A tyrosine on a helix, flanked by glutamates, marked the site addressed here on an arsenate reductase (glutaredoxin) from Bacteroidota. The binder was an antibody Fv. All structures and binding outcomes below were computed, and none was measured.

Target sequence: MKPIIYHNPRCTKSREALAWLEANGHEPVIVKYLDEALTYEVLDALLQTMDMDPRALIRINEADWKSHFADAELGDEELIYAMIEYPKLMQRPIVSWKNKAAVGRPLEAIKDLF

Starting Fv: VH: QVQLQESGPGLVKPSETLSLTCTVSGGSLIRPLFAWGWIRQPPGKGLEWIGSIYSSGSTFYNPSLKSRVTISVDTSKNQFSLKMNSMTAADTAVYYCARFLVARGSRGQPRWIAMIKYWGQGTLVTVSS VL: QSALTQPPSVSGAPGQRVAISCTGSSANIGAGATLHWYQQLPRTAPKLLIYGVSRRRSGVPDRFSGSQSGTSASLVITGLQPEDEADYFCQSWDQILDYAVFGTGTKVTVL

The two are predicted to dock like this:
Amino acid sequence: MKPIIYHNPRCTKSREALAWLEANGHEPVIVKYLDEALTYEVLDALLQTMDMDPRALIRINEADWKSHFADAELGDEELIYAMIEYPKLMQRPIVSWKNKAAVGRPLEAIKDLF
Amino acid sequence: QVQLQESGPGLVKPSETLSLTCTVSGGSLIRPLFAWGWIRQPPGKGLEWIGSIYSSGSTFYNPSLKSRVTISVDTSKNQFSLKMNSMTAADTAVYYCARFLVARGSRGQPRWIAMIKYWGQGTLVTVSS
Amino acid sequence: QSALTQPPSVSGAPGQRVAISCTGSSANIGAGATLHWYQQLPRTAPKLLIYGVSRRRSGVPDRFSGSQSGTSASLVITGLQPEDEADYFCQSWDQILDYAVFGTGTKVTVL
């Protein structure tokens, strides 16, 4: 069983998390969610595993959020679909290991999974 | 909070055209996550999807109704509409406007999921001479 | 065009379990298309109850549950309450015909 990192190579925090995993002997499965969108089932499962409201995972400073959603009252299911349709809205990195997952902000949250 | 309200005539003569309007408040019609459409229900019977229009202007229609249905958007009034030609007694139904969630589903299914969270209250249209 | 098939009616006493089947085809339920359930109380618009096969809309009691196997889906109501008396419709997307397809509807009667 390998850890999974939901990764944006252009994001410093995402690169730091991947580098830490590799430096500590892990061979994570790298999921580039901007290249191939997550399914609802995957993202919903991550949120449940992290015990996190979908709104807390939204990057509210993104242009897509401000343009399309900031003035809308969206429910949890709609927020999940918004992140799938507009993947830049999703906070990153996310690392999952066994039955745990965390957003790598700060990196210590990732370290605590192990 | 998004609200939808149907308006239009409650009575239409056979062979004439039905024209209904749905006014949307609490949200914009041109928001890309959603499509807007119409569903009908004959008295005491089941639900039938009529068609939907995406924010791009693209339309999808029920194949059995496609030849006589047009759905359009008026963004200046935040309204969308239904026109249905050649009405018959079989078209007597409660007509609902609705907001459809359009996104990818599980396993890379088509972009729109047709989940319907918000419905109008419905308007009865009777086709009678 | 085809509808998803549901039994016309089911009934149960308060506290009992009822199940509503929804049978489609390889073009919709069998293709892994999303499946949703709506509750329609008398003289009201339908309301979303369960989406994506098994996910309850916020505020829906956990006595409602959904599942899918093959070309069929099921809505189960445990601990049946008088307020559950309503019509229930399943709905999916037909990937061959490209349209939203509803089930035929099931009346739940609480005895």

Numbering is sequential along each chain. H: and L: mark the antibody's heavy and light chains, and unprefixed residues belong to the target.

In the starting model, CDR-H1 lay against His68, Phe69 and Tyr86. CDR-H3 covered Tyr81 and paired basic side chains with Glu77 and Glu78, while the light chain reached Tyr40 and Asp44.

## Design 1

When H:L33V + L:Y51R was modeled, the complex was less stable than the starting one. H:Leu33 in CDR-H1 had rested on Phe69, Ala82 and Glu85, and the framework residue L:Tyr51 on Tyr40 and Glu77. The variant had no reliable pose, so shorter reach at H:33 and the lost ring at L:51 were only possible causes.

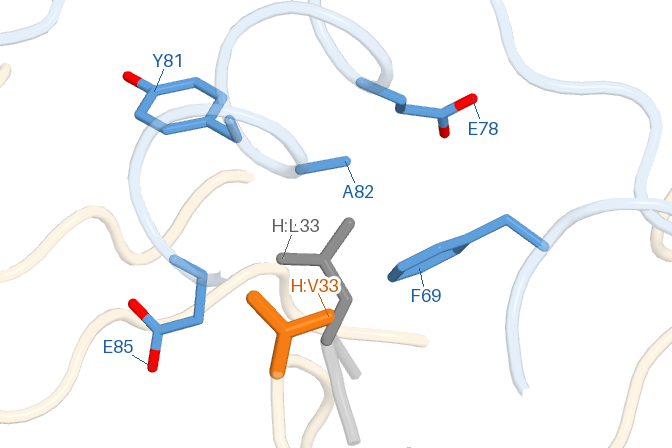
H:L33V laid onto the earlier pose near Phe69, Ala82 and Glu85, with the old side chain gray, the new one orange and target residues blue. Throughout, dashed lines are the polar contacts of just the one model drawn; the text goes by what most predictions agree on, which may be fewer bonds.

## Design 2

The H:R31M + H:L101F variant showed poorer predicted binding than the start. H:Arg31 had hydrogen-bonded to the His68 backbone and formed a salt bridge with Asp71, which methionine cannot replicate. H:Leu101 in CDR-H3 had lain against Tyr81, where phenylalanine may have been too bulky. An uncertain pose left both ideas unconfirmed.

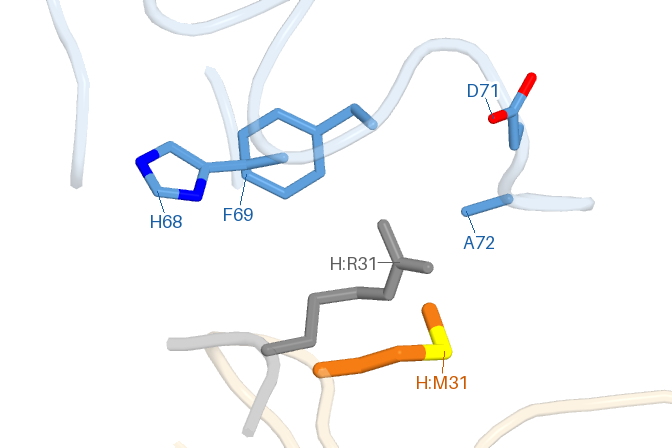
H:R31M beside His68, Phe69, Asp71 and Ala72.

## Design 3

For H:R107L + H:K117H, both in CDR-H3, the predicted call was weaker binding than the start. H:Arg107 had only grazed Thr39, but H:Lys117 had formed salt bridges with Glu77 and Glu78. No dependable pose emerged, though a shorter, mostly neutral histidine would plausibly serve those carboxylates less well.

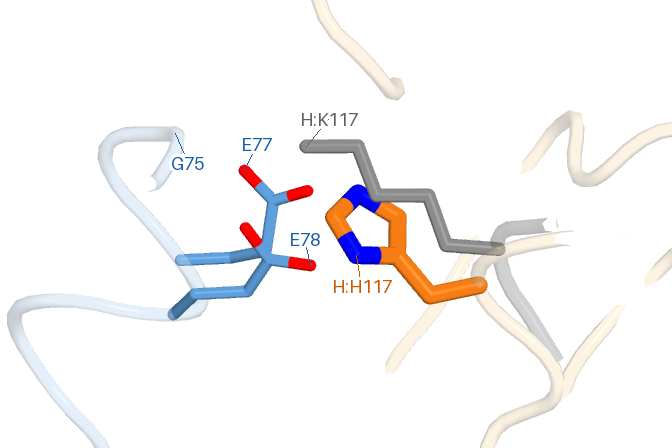
H:K117H laid onto the earlier pose near Glu77 and Glu78.

## Design 4

According to the prediction, H:I30K + L:R55Y bound far better than the start, and it became the best design so far. Neither residue at H:30 made steady target contact. In CDR-L2, L:Arg55 had lain on Tyr40 and formed a salt bridge with Asp44, whereas L:Tyr55 packed against both.

Elsewhere, H:Arg31 gained contact with Phe69, H:Ile113 with Tyr81, and H:Arg104 formed a salt bridge with Glu85. A broad ring may have suited the Tyr40 surface better than a flexible charge, although the two mutations were not tested separately.

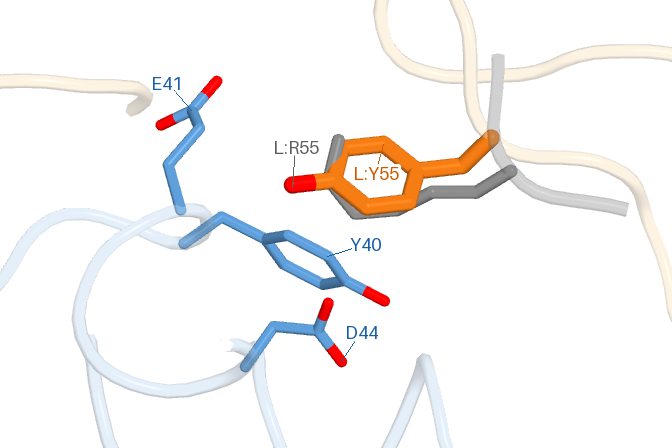
L:R55Y beside Tyr40, Glu41 and Asp44.

## Design 5

When H:P32T + H:K117R was modeled on design 4, the complex was greatly destabilized and could not be placed with confidence. H:Pro32 had sat against His68 and Tyr86, and threonine may have loosened CDR-H1. Arginine kept the charge with which H:Lys117 met Glu77 and Glu78, but its larger head group may have fitted poorly.

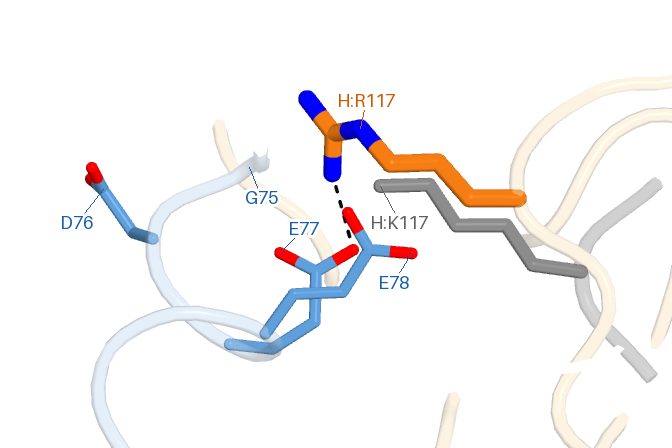
H:K117R near Asp76, Glu77 and Glu78.

## Design 6

The H:P32F + L:Y51K variant showed much poorer predicted binding than design 4. Phenylalanine replaced the compact proline beside His68 and Tyr86. Lysine replaced a tyrosine that had hydrogen-bonded to Tyr40 and packed against Tyr40, Glu77 and Tyr81. Without a trustworthy pose, neither mutation could be singled out.

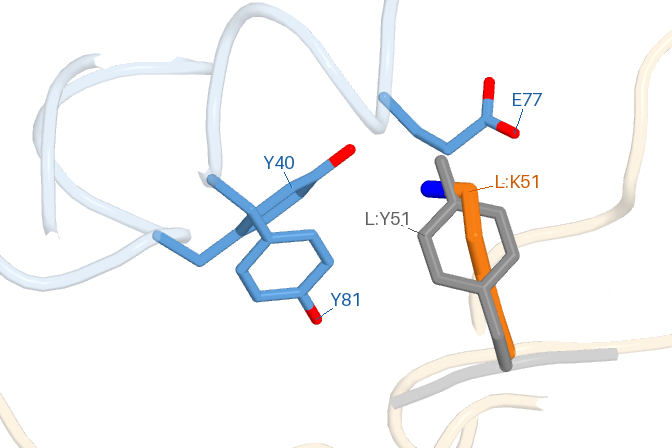
L:Y51K laid onto the earlier pose near Tyr40, Glu77 and Tyr81.

## Design 7

For H:M115K + L:Y55Q, the computed verdict was much weaker binding than design 4, with no credible pose. H:Met115 in CDR-H3 had only brushed Glu77, and a positive charge there did not rescue the pair. Glutamine removed the ring that had covered Tyr40 and Asp44, a plausible source of the loss.

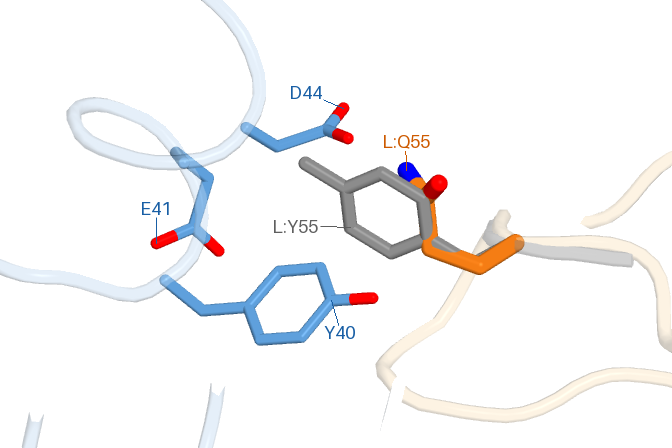
L:Y55Q laid onto the earlier pose near Tyr40, Glu41 and Asp44.

## Design 8

According to the prediction, H:R31V + H:S106N bound better than design 4, and it became the best design so far. H:Arg31 had engaged His68, Phe69, Asp71 and Ala72, while valine kept only the Phe69 packing. In CDR-H3, H:Ser106 had skimmed Thr39 and Glu41, and asparagine made no lasting contact.

H:Phe34 gained packing on Glu78, while H:Gln1 lost its backbone hydrogen bond to Glu73 and H:Ala103 left Tyr81. These contacts did not readily explain the gain, but they suggested that the Asp71 salt bridge was dispensable.

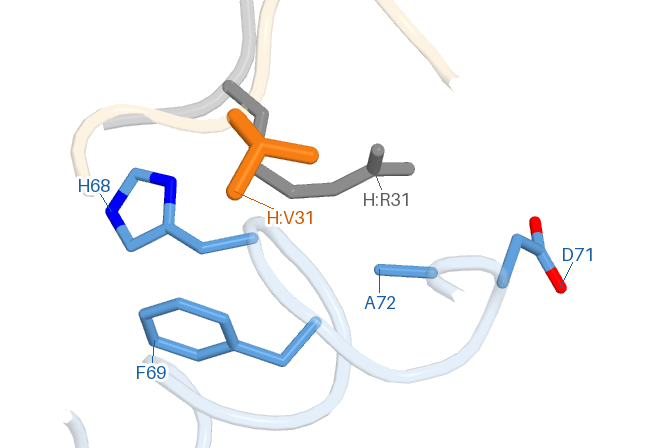
H:R31V beside His68, Phe69, Asp71 and Ala72.

## Design 9

When H:G108F + H:I113V was modeled, the stability of the complex was essentially unaffected, and design 8 was retained. In CDR-H3, neither glycine nor phenylalanine at H:108 engaged the target consistently. Valine at H:113 packed on Tyr81 as isoleucine had, suggesting that either β-branched side chain could serve.

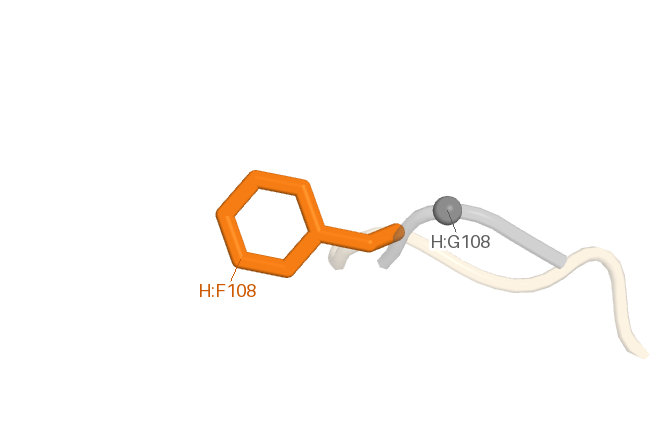
H:G108F with the old binder laid onto the new pose and no target residue close enough to be drawn.

## Design 10

The H:V31A + H:P32A variant showed far poorer predicted binding than design 8. H:Ala31 lost valine's packing on Phe69 and merely grazed His68 and Ala72. H:Ala32 kept proline's contacts with His68, Phe69 and Tyr86. H:Gln1 regained its bond to Glu73 and H:Leu33 reached Tyr86, but these apparently could not offset less nonpolar surface and a more flexible loop.

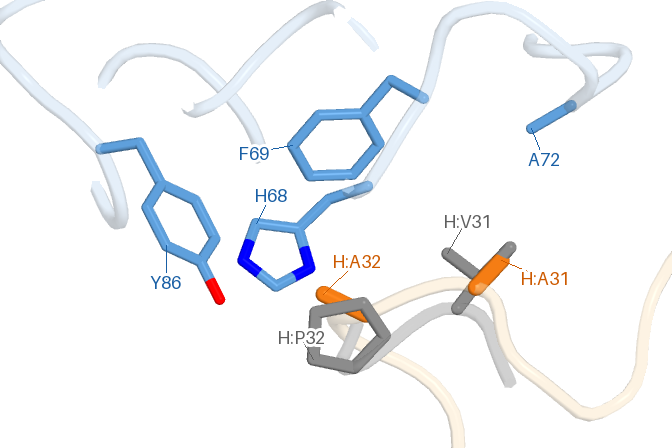
H:V31A and H:P32A near His68, Phe69, Ala72 and Tyr86.

## Design 11

For H:P32A + H:S55Y, the prediction was weaker binding than design 8. H:Ala32 stayed against His68 and Tyr86 but lost Phe69. In CDR-H2, H:Ser55 had made no steady contact, and tyrosine only just reached His68. The decline again fitted a role for proline in shaping CDR-H1.

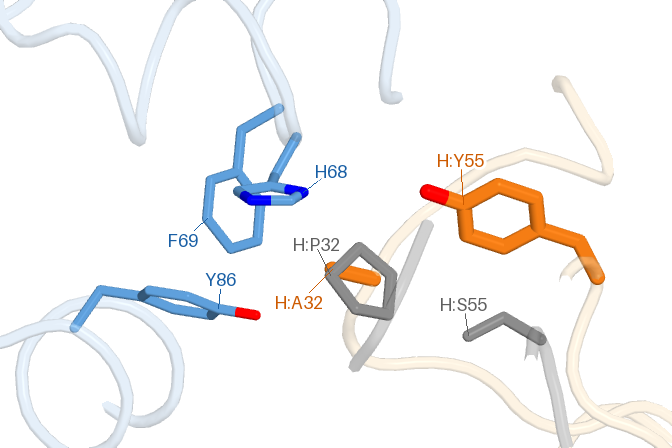
H:P32A and H:S55Y near His68, Phe69 and Tyr86.

## Design 12

According to the prediction, H:R111N + L:Y51K bound far worse than design 8. H:111 in CDR-H3 had no persistent contact before or after. L:Lys51 still lay against Tyr40 but lost the hydrogen bond to it, and traded packing on Glu77 for a salt bridge. Charge pairing appeared to be a poor substitute for the tyrosine.

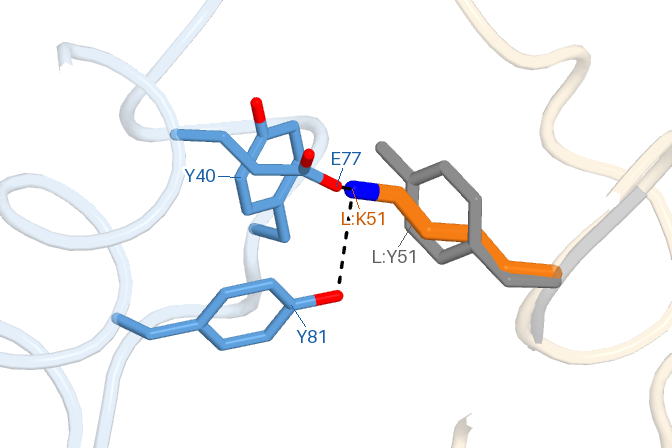
L:Y51K near Tyr40, Glu77 and Tyr81, with the old binder laid onto the new pose.

## Design 13

When H:G26K + L:Y51I was modeled on design 8, the complex was strongly destabilized. H:26 in CDR-H1 only skirted Glu73 as either residue. L:Ile51 packed on Glu77 and Tyr81 but lost Tyr40 altogether, while H:Arg99 gained packing on Glu78. Nonpolar bulk seemed insufficient at L:51, though replacing the glycine may also have strained CDR-H1.

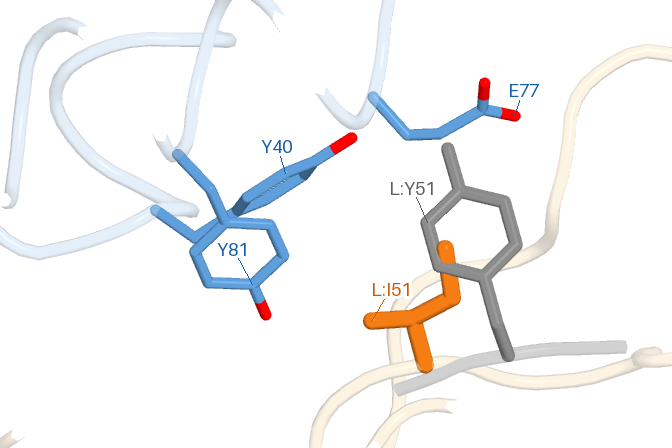
L:Y51I near Tyr40, Glu77 and Tyr81.

## Design 14

The H:R104D + H:I113L variant showed poorer predicted binding than design 8. H:Asp104 kept the backbone hydrogen bond to Glu85 but brought a negative charge close to that carboxylate. H:Leu113 had only marginal contact with Tyr81, where isoleucine had packed. Repulsion and looser packing could both have contributed.

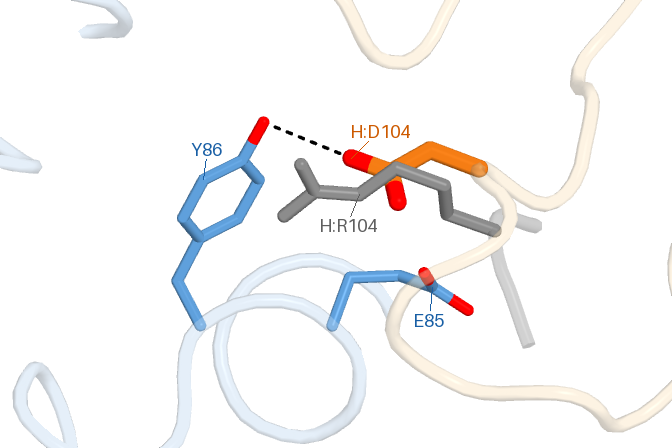
H:R104D near Glu85 and Tyr86.

## What the predictions favored

Design 8 was the best overall, carrying H:I30K + H:R31V + H:S106N + L:R55Y. It had a confidently modeled interface and was predicted to bind far better than the start.

Final Fv: VH: QVQLQESGPGLVKPSETLSLTCTVSGGSLKVPLFAWGWIRQPPGKGLEWIGSIYSSGSTFYNPSLKSRVTISVDTSKNQFSLKMNSMTAADTAVYYCARFLVARGNRGQPRWIAMIKYWGQGTLVTVSS VL: QSALTQPPSVSGAPGQRVAISCTGSSANIGAGATLHWYQQLPRTAPKLLIYGVSYRRSGVPDRFSGSQSGTSASLVITGLQPEDEADYFCQSWDQILDYAVFGTGTKVTVL

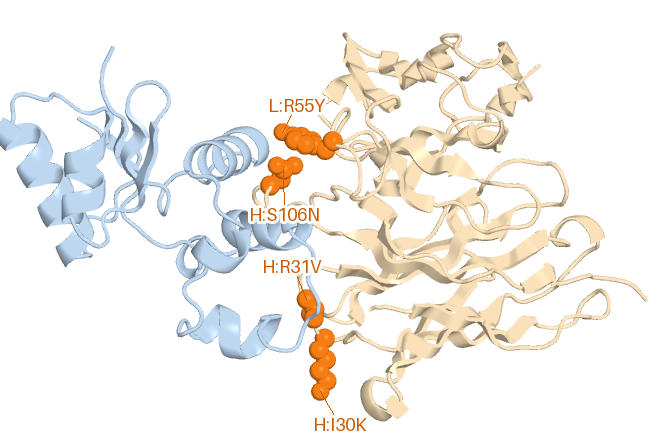
The final complex, with the target pale blue, the binder pale orange and side chains that differ from the start as orange spheres.

Because mutations came in pairs, each preference remains an inference. The predictions favored compact nonpolar residues over His68, Phe69 and Tyr86: H:Val31, H:Pro32 and H:Leu33, with H:Phe34 alongside on Leu74 and Glu78. Tyr81 was covered by H:Leu101 and a β-branched residue at H:113. At Tyr40 they favored tyrosines at L:51 and L:55, the former also providing a hydrogen bond. Positive charge was best kept at H:Arg99, facing Glu78, and H:Lys117, facing Glu77 and Glu78.

The predictions argued against replacing H:Pro32, H:Lys117 or either tyrosine, shrinking H:31 to alanine, or placing an acid at H:104 beside Glu85. Although the site was acidic, they did not favor trading aromatic packing for extra salt bridges.